The surface at issue is a mixed one: part of a helix, a proline-rich loop running into a strand with several acids close by, and a glycine-containing tail whose backbone is open to hydrogen bonding. It belongs to a phage gp6-like head-tail connector protein, possibly one domain of it, from a family that helps join the viral capsid to the tail. The binder is an antibody Fv with a heavy chain (HC) and a light chain (LC). Every structure and every ranking below is computed by a predictive model; no experiment has tested any of them.

Target sequence: MITLTDIKQHLRLDLNPDSETDPELQRMLDAAMDHVSQYLNRPVPWTDESSSEDVFPASVQAAVLLIVGDLYENREGATNGSVITANPTVERLLHMYRVGLGV

Starting binder, HC and LC: VH: QVQLQQSGAELVKPGASVKISCKASGVTSDRYFINWVKQRPGKGLEWIGQIYVPSGTTNYNGKFKGKATLTADKSSSTAYMQLSSLSSEDSAVYFCARPVFLEEFPYKVYWGQGTSVTVSS VL: DIQMTQTTSSLSASLGDRVTISCRASQDVGNYLNWYQQKPDGTVKLLIYYADKLESGVPSRFSGSGSGTDYSLTISNLEQEDIATYFCQQNEELPATFGGGTKLEIK

Residues are numbered sequentially along each chain, not by an antibody scheme. On the target, the helix offers D34, S37 and Q38, the loop runs from N41 to P45, the strand from W46 to D48 leads to E49 and S50, and D54 and V55 lie just beyond. M96 and Y97 end a second helix, and the tail runs from R98 to V103. The model does not settle on one placement for the starting binder, so its contacts cannot be read with any trust. Each step below tests one or two swaps against the running best, which at the outset is this starting design.

### Step 1: HC E103Q/LC Y50F

If HC E103Q/LC Y50F goes ahead, the running best is predicted to be roughly matched as a binder of the target. It therefore stays in place. HC 103 lies in CDR-H3 and LC 50 in CDR-L2. The old contacts are unknown, but in the variant the backbone of HC Q103 hydrogen-bonds to target D48 and the residue rests against it. LC F50 makes no lasting contact. Glutamine removes a negative charge that would sit poorly beside an acid, which may help locally, yet no overall gain is predicted.

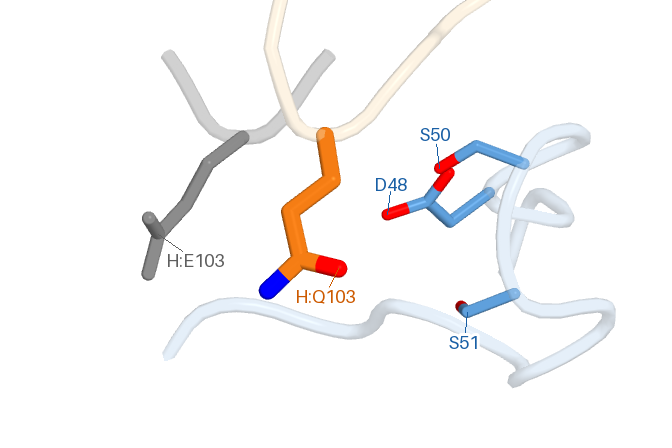
Close-up of HC E103Q, with the old binder laid onto the new pose: the old side chain is gray, the new one orange, and target residues D48, S50 and S51 are blue. Throughout, dashed lines are the polar contacts of just the one model drawn; only those that persist from model to model count as bonds in the text.

### Step 2: HC R31N/LC Y32D

In terms of predicted binding, HC R31N/LC Y32D is a step backward from the running best, and neither swap is kept. HC 31 is in CDR-H1 and LC 32 in CDR-L1. Neither version of the complex has a dependable placement, so the contacts offer no explanation. Still, the pair removes a positive charge and adds a negative one, and that shift could plausibly hurt against a surface holding D48, E49 and D54. The two swaps cannot be separated here.

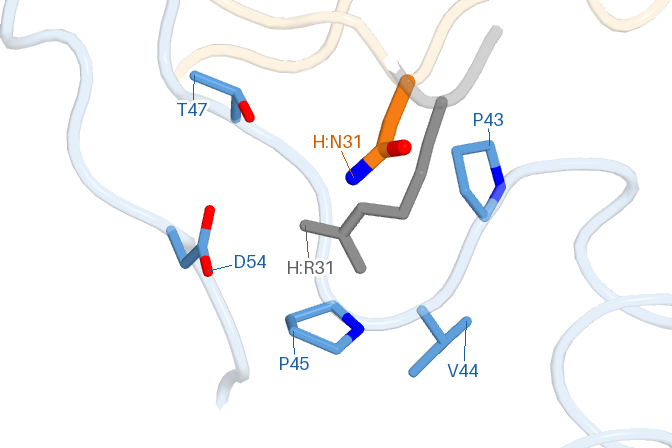
Close-up of HC R31N, with target residues P43, V44, P45, T47 and D54 drawn.

### Step 3: HC F33L

Swap in HC F33L and the binder ends up, by prediction, a weaker binder. The running best is unchanged. F33 sits in CDR-H1, and this step tests it alone, so the loss belongs to this swap. What the residue touches is unresolved both before and after. Leucine keeps the greasy character but gives up the flat aromatic ring, which suggests that the ring itself matters.

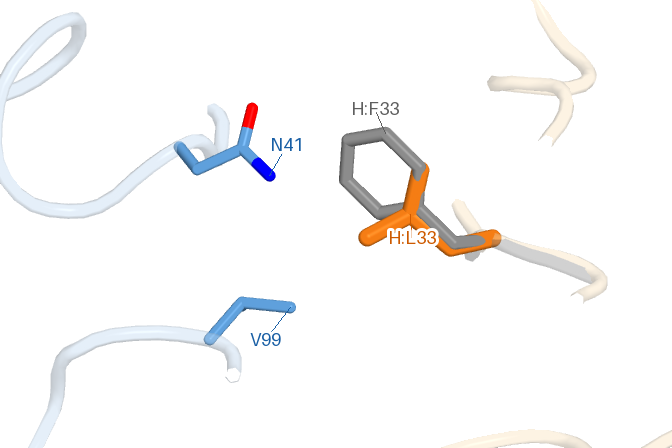
Close-up of HC F33L, with the old binder laid onto the new pose and target residues N41 and V99 drawn.

### Step 4: HC S29D/HC Y107F

If HC S29D/HC Y107F goes ahead, the running best is expected to remain the better binder of the target. S29 is in CDR-H1 and Y107 in CDR-H3. One swap turns a small polar residue into an acid; the other strips a hydroxyl from an aromatic ring. With no trustworthy pose on either side, the contacts do not explain the loss. The added negative charge is the larger chemical change and a possible cause, given the acids on the target.

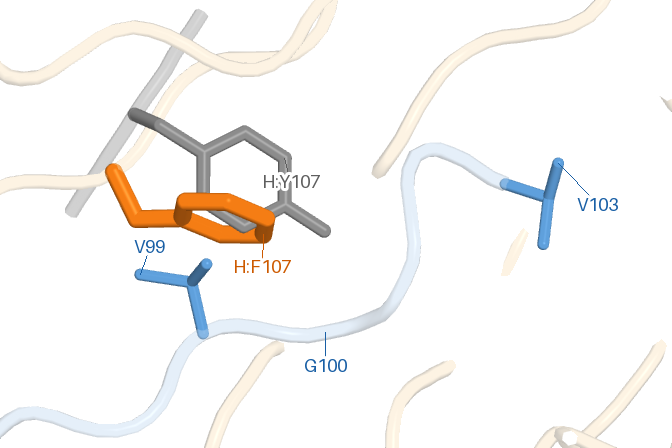
Close-up of HC Y107F, with target residues V99, G100 and V103 drawn.

### Step 5: HC Y107G/LC Y32D

In terms of modelled binding, HC Y107G/LC Y32D is a step backward from the running best, and both swaps are dropped. Glycine leaves HC 107, in CDR-H3, with no side chain at all, while LC 32, in CDR-L1, trades an aromatic ring for an acid. The placement is uncertain throughout. Losing two aromatic side chains at once may cost contact area, but which loss counts more is not shown.

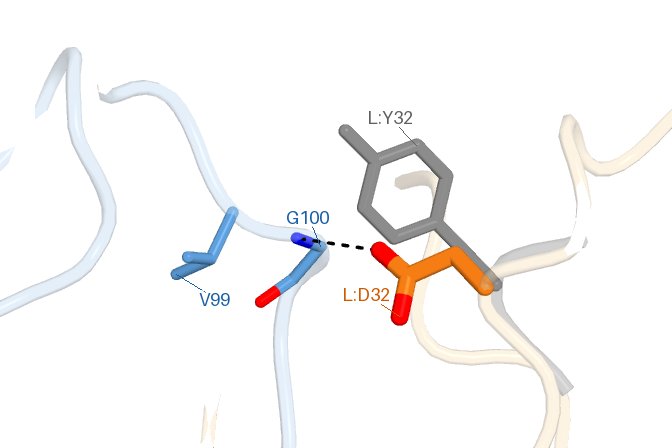
Close-up of LC Y32D, with the old binder laid onto the new pose and target residues V99 and G100 drawn.

### Step 6: HC Y52H/HC Y107F

Swap in HC Y52H/HC Y107F and the binder ends up a weaker one, according to the model. The starting design carries on. HC 52 lies in CDR-H2, where histidine is smaller and more polar than tyrosine; at HC 107 the ring stays but its hydroxyl goes. No reliable contacts exist to compare. The reduced ring at HC 52 may contribute, though the pairing prevents a firm assignment.

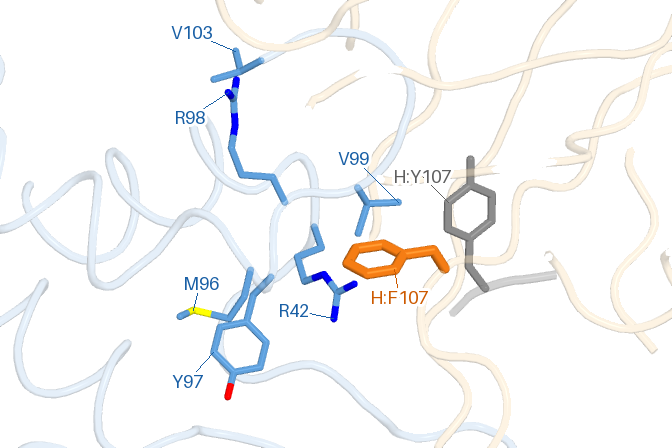
Close-up of HC Y107F, with target residues R42, M96, Y97, R98, V99 and V103 drawn.

### Step 7: LC Y32E/LC N91D

If LC Y32E/LC N91D goes ahead, the running best is predicted to stay the better binder of the target. Both positions are on the light chain, in CDR-L1 and CDR-L3. The swaps add two negative charges together and remove one aromatic ring. The contacts remain undefined, so the reason is tentative: a neutral surface on this side of the binder may suit the target better than an acidic one.

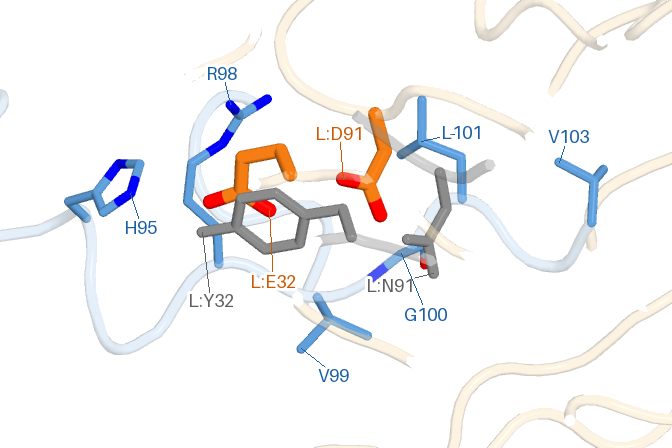
Close-up of LC N91D and LC Y32E, with target residues H95, R98, V99, G100, L101 and V103 drawn.

### Step 8: HC Y107D/LC Y50H

In terms of predicted binding, HC Y107D/LC Y50H is neither a clear gain nor a clear loss relative to the running best, which is retained. The first swap puts an acid in CDR-H3, and the second puts a smaller, more polar ring in CDR-L2. Neither residue can be placed with confidence before or after. The contacts do not say why so marked a change at HC 107 is tolerated, or whether one swap offsets the other.

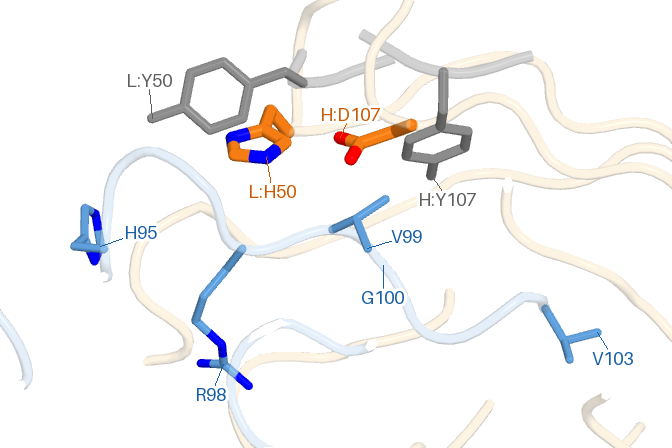
Close-up of HC Y107D and LC Y50H, with target residues H95, R98, V99, G100 and V103 drawn.

### Step 9: HC F101W/LC Y32T

Swap in HC F101W/LC Y32T and the binder ends up binding much like the running best, by the model's estimate. Nothing is carried forward. HC 101, in CDR-H3, keeps an aromatic side chain but a larger one; LC 32, in CDR-L1, becomes small and polar without gaining charge. The pose is unresolved on both sides, so the near-tie has no visible basis in contacts.

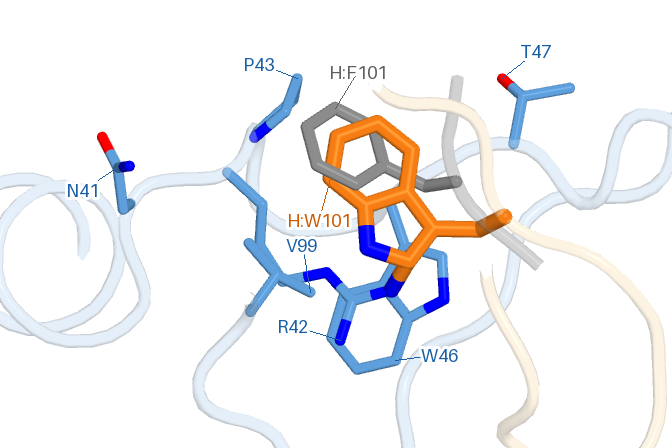
Close-up of HC F101W, with target residues N41, R42, P43, W46, T47 and V99 drawn.

### Step 10: HC E103G

If HC E103G goes ahead, the running best is predicted to be outperformed by a wide margin as a binder of the target. G103 is carried forward. This single swap in CDR-H3 also comes with a usable pose, in which the backbone of G103 hydrogen-bonds to target W46 and D48. Glycine removes both the charge and the bulk of glutamate. Because glutamine at the same position, tested with LC Y50F, only draws level, losing the charge is probably not the whole story; having no side chain may let the loop settle closer.

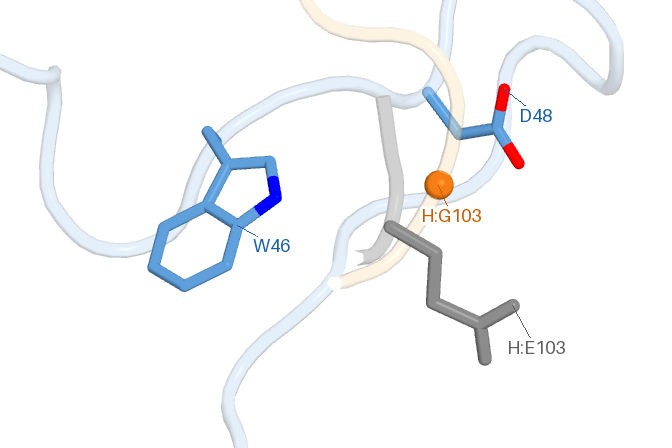
Close-up of HC E103G, with target residues W46 and D48 drawn.

### Step 11: HC P99K/HC E104F

In terms of modelled binding, HC P99K/HC E104F is an improvement over the running best, and both swaps are carried forward. Both are in CDR-H3. P99 has no lasting contact, whereas K99 lies against V99 and its side chain hydrogen-bonds to the backbone of G100 and G102. At HC 104 the backbone bond to R42 survives; phenylalanine loses glutamate's hydrogen bond to Y97 but reaches V55 as well as P57 and Y97. Nearby, HC N35 and HC Q50 gain bonds to the tail's backbone, while F33 loses P43 and F105 loses M96. The long polar lysine seems well suited to the tail, but the gain belongs to the pair.

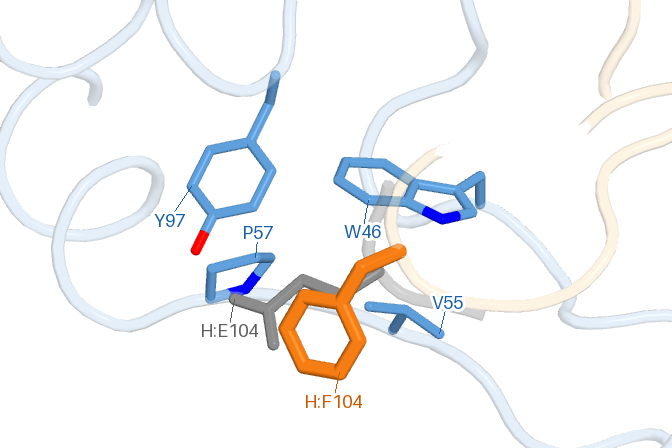
Close-up of HC E104F, with target residues W46, V55, P57 and Y97 drawn.

### Step 12: HC S29Y/HC V100M

Swap in HC S29Y/HC V100M and the binder ends up a far weaker binder, by prediction. Neither is kept. S29, in CDR-H1, hydrogen-bonds to T47 and, through its backbone, to E49. Y29 still touches both residues and bonds to E49, but T28 loses its own bonds to E49 and N35 loses one to V103. In CDR-H3, M100 rests on E49 just as V100 does, and R98 gains a salt bridge there. The likeliest reason is that tyrosine is too bulky for a spot that fits serine.

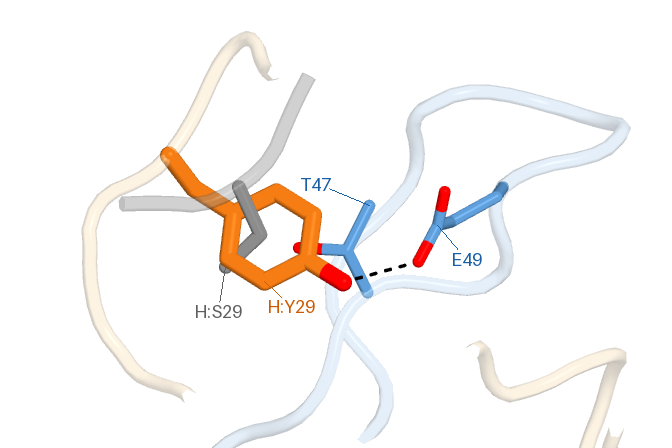
Close-up of HC S29Y, with target residues T47 and E49 drawn.

### Step 13: HC R31Y/HC F105I

If HC R31Y/HC F105I goes ahead, the running best is expected to remain much the better binder of the target. R31, in CDR-H1, forms a salt bridge with D54, bonds to the backbone of P45 and lies along P43 and P45. F105, in CDR-H3, only grazes R42, M96, R98 and V99. In the variant, neither new residue has a dependable placement. Tyrosine cannot replace arginine's charge opposite D54, a plausible part of the loss, though F105I may add to it.

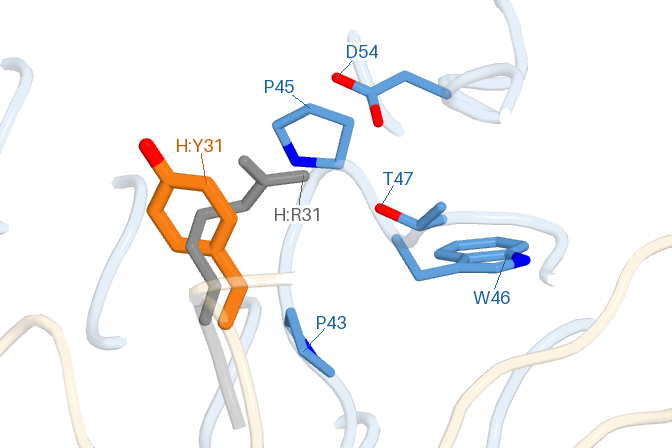
Close-up of HC R31Y, with the variant laid onto the earlier design's pose and target residues P43, P45, W46, T47 and D54 drawn.

### Step 14: HC S55Q/HC Y107I

In terms of predicted binding, HC S55Q/HC Y107I is neither a clear gain nor a clear loss relative to the running best, which stands. S55, in CDR-H2, hydrogen-bonds to D34; the longer Q55 finds no lasting partner. In CDR-H3, Y107 rests against V99, and I107 merely brushes it. Both contacts weaken, yet the ranking hardly moves, so these two may be marginal to the modelled interface.

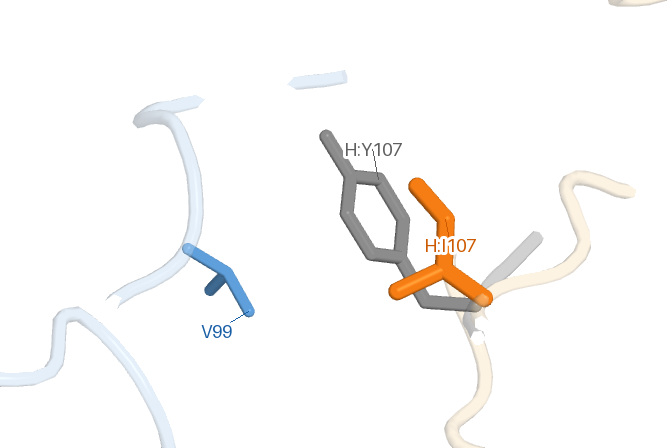
Close-up of HC Y107I, with target residue V99 drawn.

### Step 15: HC R31Y/LC Q89I

Swap in HC R31Y/LC Q89I and the binder ends up weaker, as modelled. The running best keeps R31 and Q89. Arginine's salt bridge to D54 and its contacts with P43 and P45 vanish, and Y31 only skims T47. T28 also loses its bonds to E49, and S29 its bond to T47. In CDR-L3, I89 sits more firmly on V103 than Q89 does, and the backbones of HC L102 and HC P106 gain bonds to W46 and R42. These gains apparently do not make up for the lost charge pairing in CDR-H1.

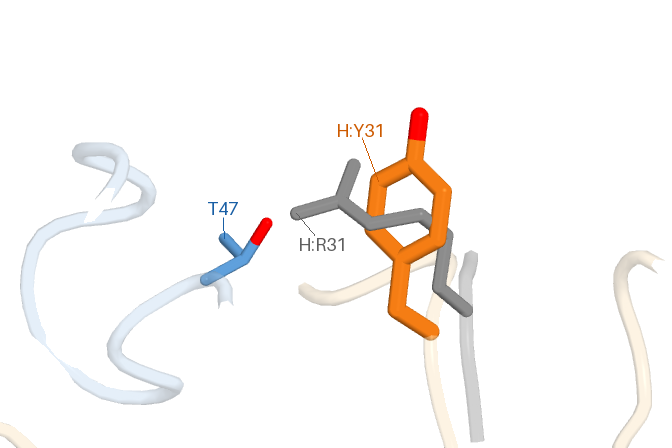
Close-up of HC R31Y, with the old binder laid onto the new pose and target residue T47 drawn.

### Step 16: HC A97W

If HC A97W goes ahead, the running best is predicted to remain the better binder of the target. A97, at the start of CDR-H3, lightly touches V103. W97 presses on G102 and V103, but N35 loses its bond to the backbone of V103, and Q50 and K99 lose theirs to G102. The swap is tested alone, so the loss is its own. Tryptophan's bulk probably disturbs the polar contacts around the tail, and more surface contact does not repay them.

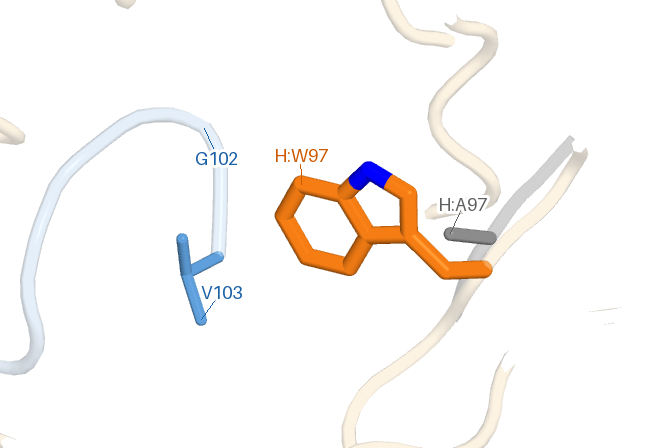
Close-up of HC A97W, with target residues G102 and V103 drawn.

### Step 17: HC F104D/LC A96P

In terms of computed binding, HC F104D/LC A96P is an improvement over the running best, and both swaps are carried forward. In CDR-H3, D104 keeps the backbone bond to R42 but gives up F104's contacts with V55, P57 and Y97. In CDR-L3, P96 rests squarely on L101, which A96 only grazes. HC S55, F105 and V109 gain contacts with D34, M96 and V103, while N35, W47 and Q50 lose some with the tail. Proline's larger nonpolar surface suits L101, but the share due to each swap is unknown.

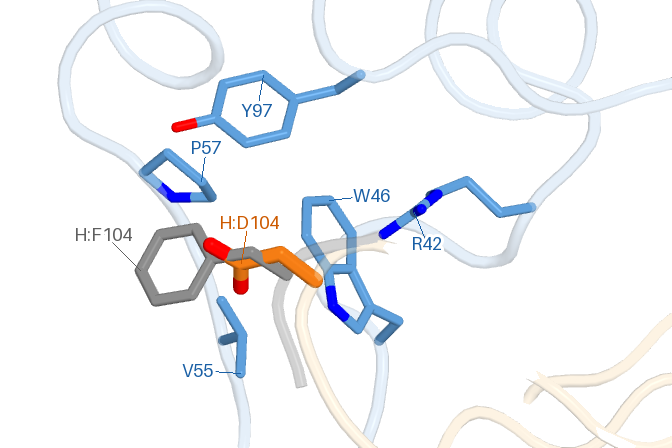
Close-up of HC F104D, with target residues R42, W46, V55, P57 and Y97 drawn.

### Step 18: HC V27L/HC F33Y

Swap in HC V27L/HC F33Y and the binder ends up a weaker binder, by prediction. Neither is kept. Both positions are in CDR-H1. L27 touches E49 more fully than V27. F33 lies over Q38, N41, R42 and P43; Y33 keeps only R42 and P43 and adds a hydrogen bond to S37. HC Y52 then loses its own bond to S37, and R31 its contact with P45, while W47, F101 and Y107 gain contacts. The added hydroxyl may simply compete with Y52 for S37.

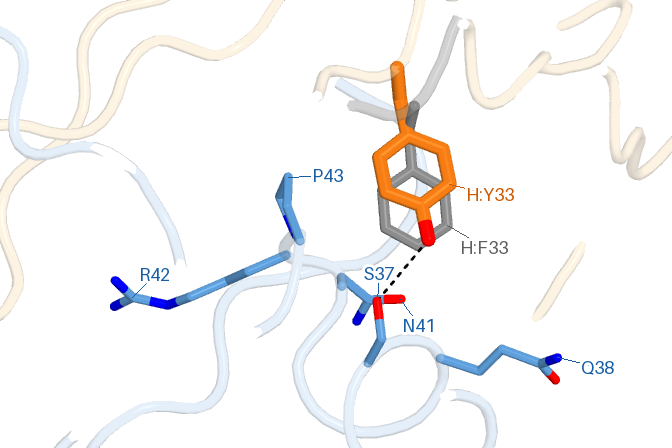
Close-up of HC F33Y, with target residues S37, Q38, N41, R42 and P43 drawn.

The overall best is therefore the design from step 17, carrying HC P99K, E103G and F104D with LC A96P. It is predicted to bind far better than the starting design, and its modelled interface is held with moderate confidence.

Final binder, HC and LC: VH: QVQLQQSGAELVKPGASVKISCKASGVTSDRYFINWVKQRPGKGLEWIGQIYVPSGTTNYNGKFKGKATLTADKSSSTAYMQLSSLSSEDSAVYFCARKVFLGDFPYKVYWGQGTSVTVSS VL: DIQMTQTTSSLSASLGDRVTISCRASQDVGNYLNWYQQKPDGTVKLLIYYADKLESGVPSRFSGSGSGTDYSLTISNLEQEDIATYFCQQNEELPPTFGGGTKLEIK

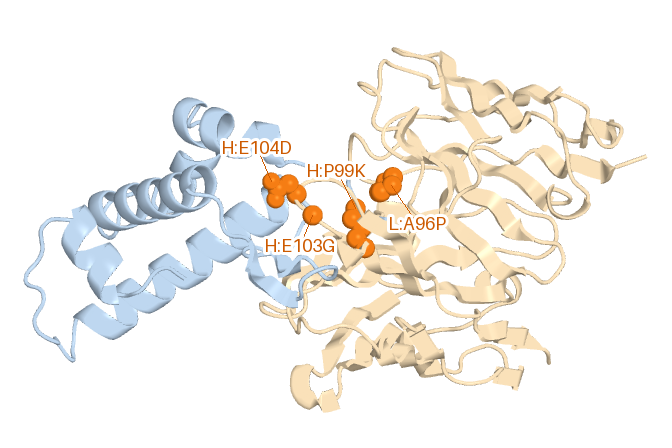
The whole final complex, with the target pale blue, the binder pale orange, and the side chains that differ from the start shown as orange spheres.

### What this target wants from a binder

The predictions favor a heavy chain that does most of the work. At HC 103 they favor glycine: its backbone reaches W46 and D48, and this swap alone brings a large predicted gain. At HC 33 they favor phenylalanine over the loop around R42 and P43; leucine loses when tested alone, and tyrosine loses alongside V27L.

At HC 31, arginine suits D54 and the nearby prolines. Replacements lose in all three steps that test them, though always with a partner swap. HC 29 appears to want a small, uncharged polar residue near T47 and E49, again on paired evidence. HC 97 should stay small, since tryptophan alone is predicted to weaken binding.

Against the tail, a long polar side chain such as lysine at HC 99 can bond to the backbone of G100 and G102, and a compact nonpolar one such as proline at LC 96 can cover L101. Both arrive in pairs, so their separate value is unproven. At HC 104 the constant feature is the backbone bond to R42; phenylalanine and aspartate each appear in an improving pair, which leaves the best side chain open.

HC 107 gives mixed results and looks less demanding. Acids at LC 32 lose in every pairing tested, while threonine there, paired with HC F101W, roughly ties. The main things to avoid are added negative charge near the target's acids, bulk where the tail needs room, and the loss of arginine at HC 31.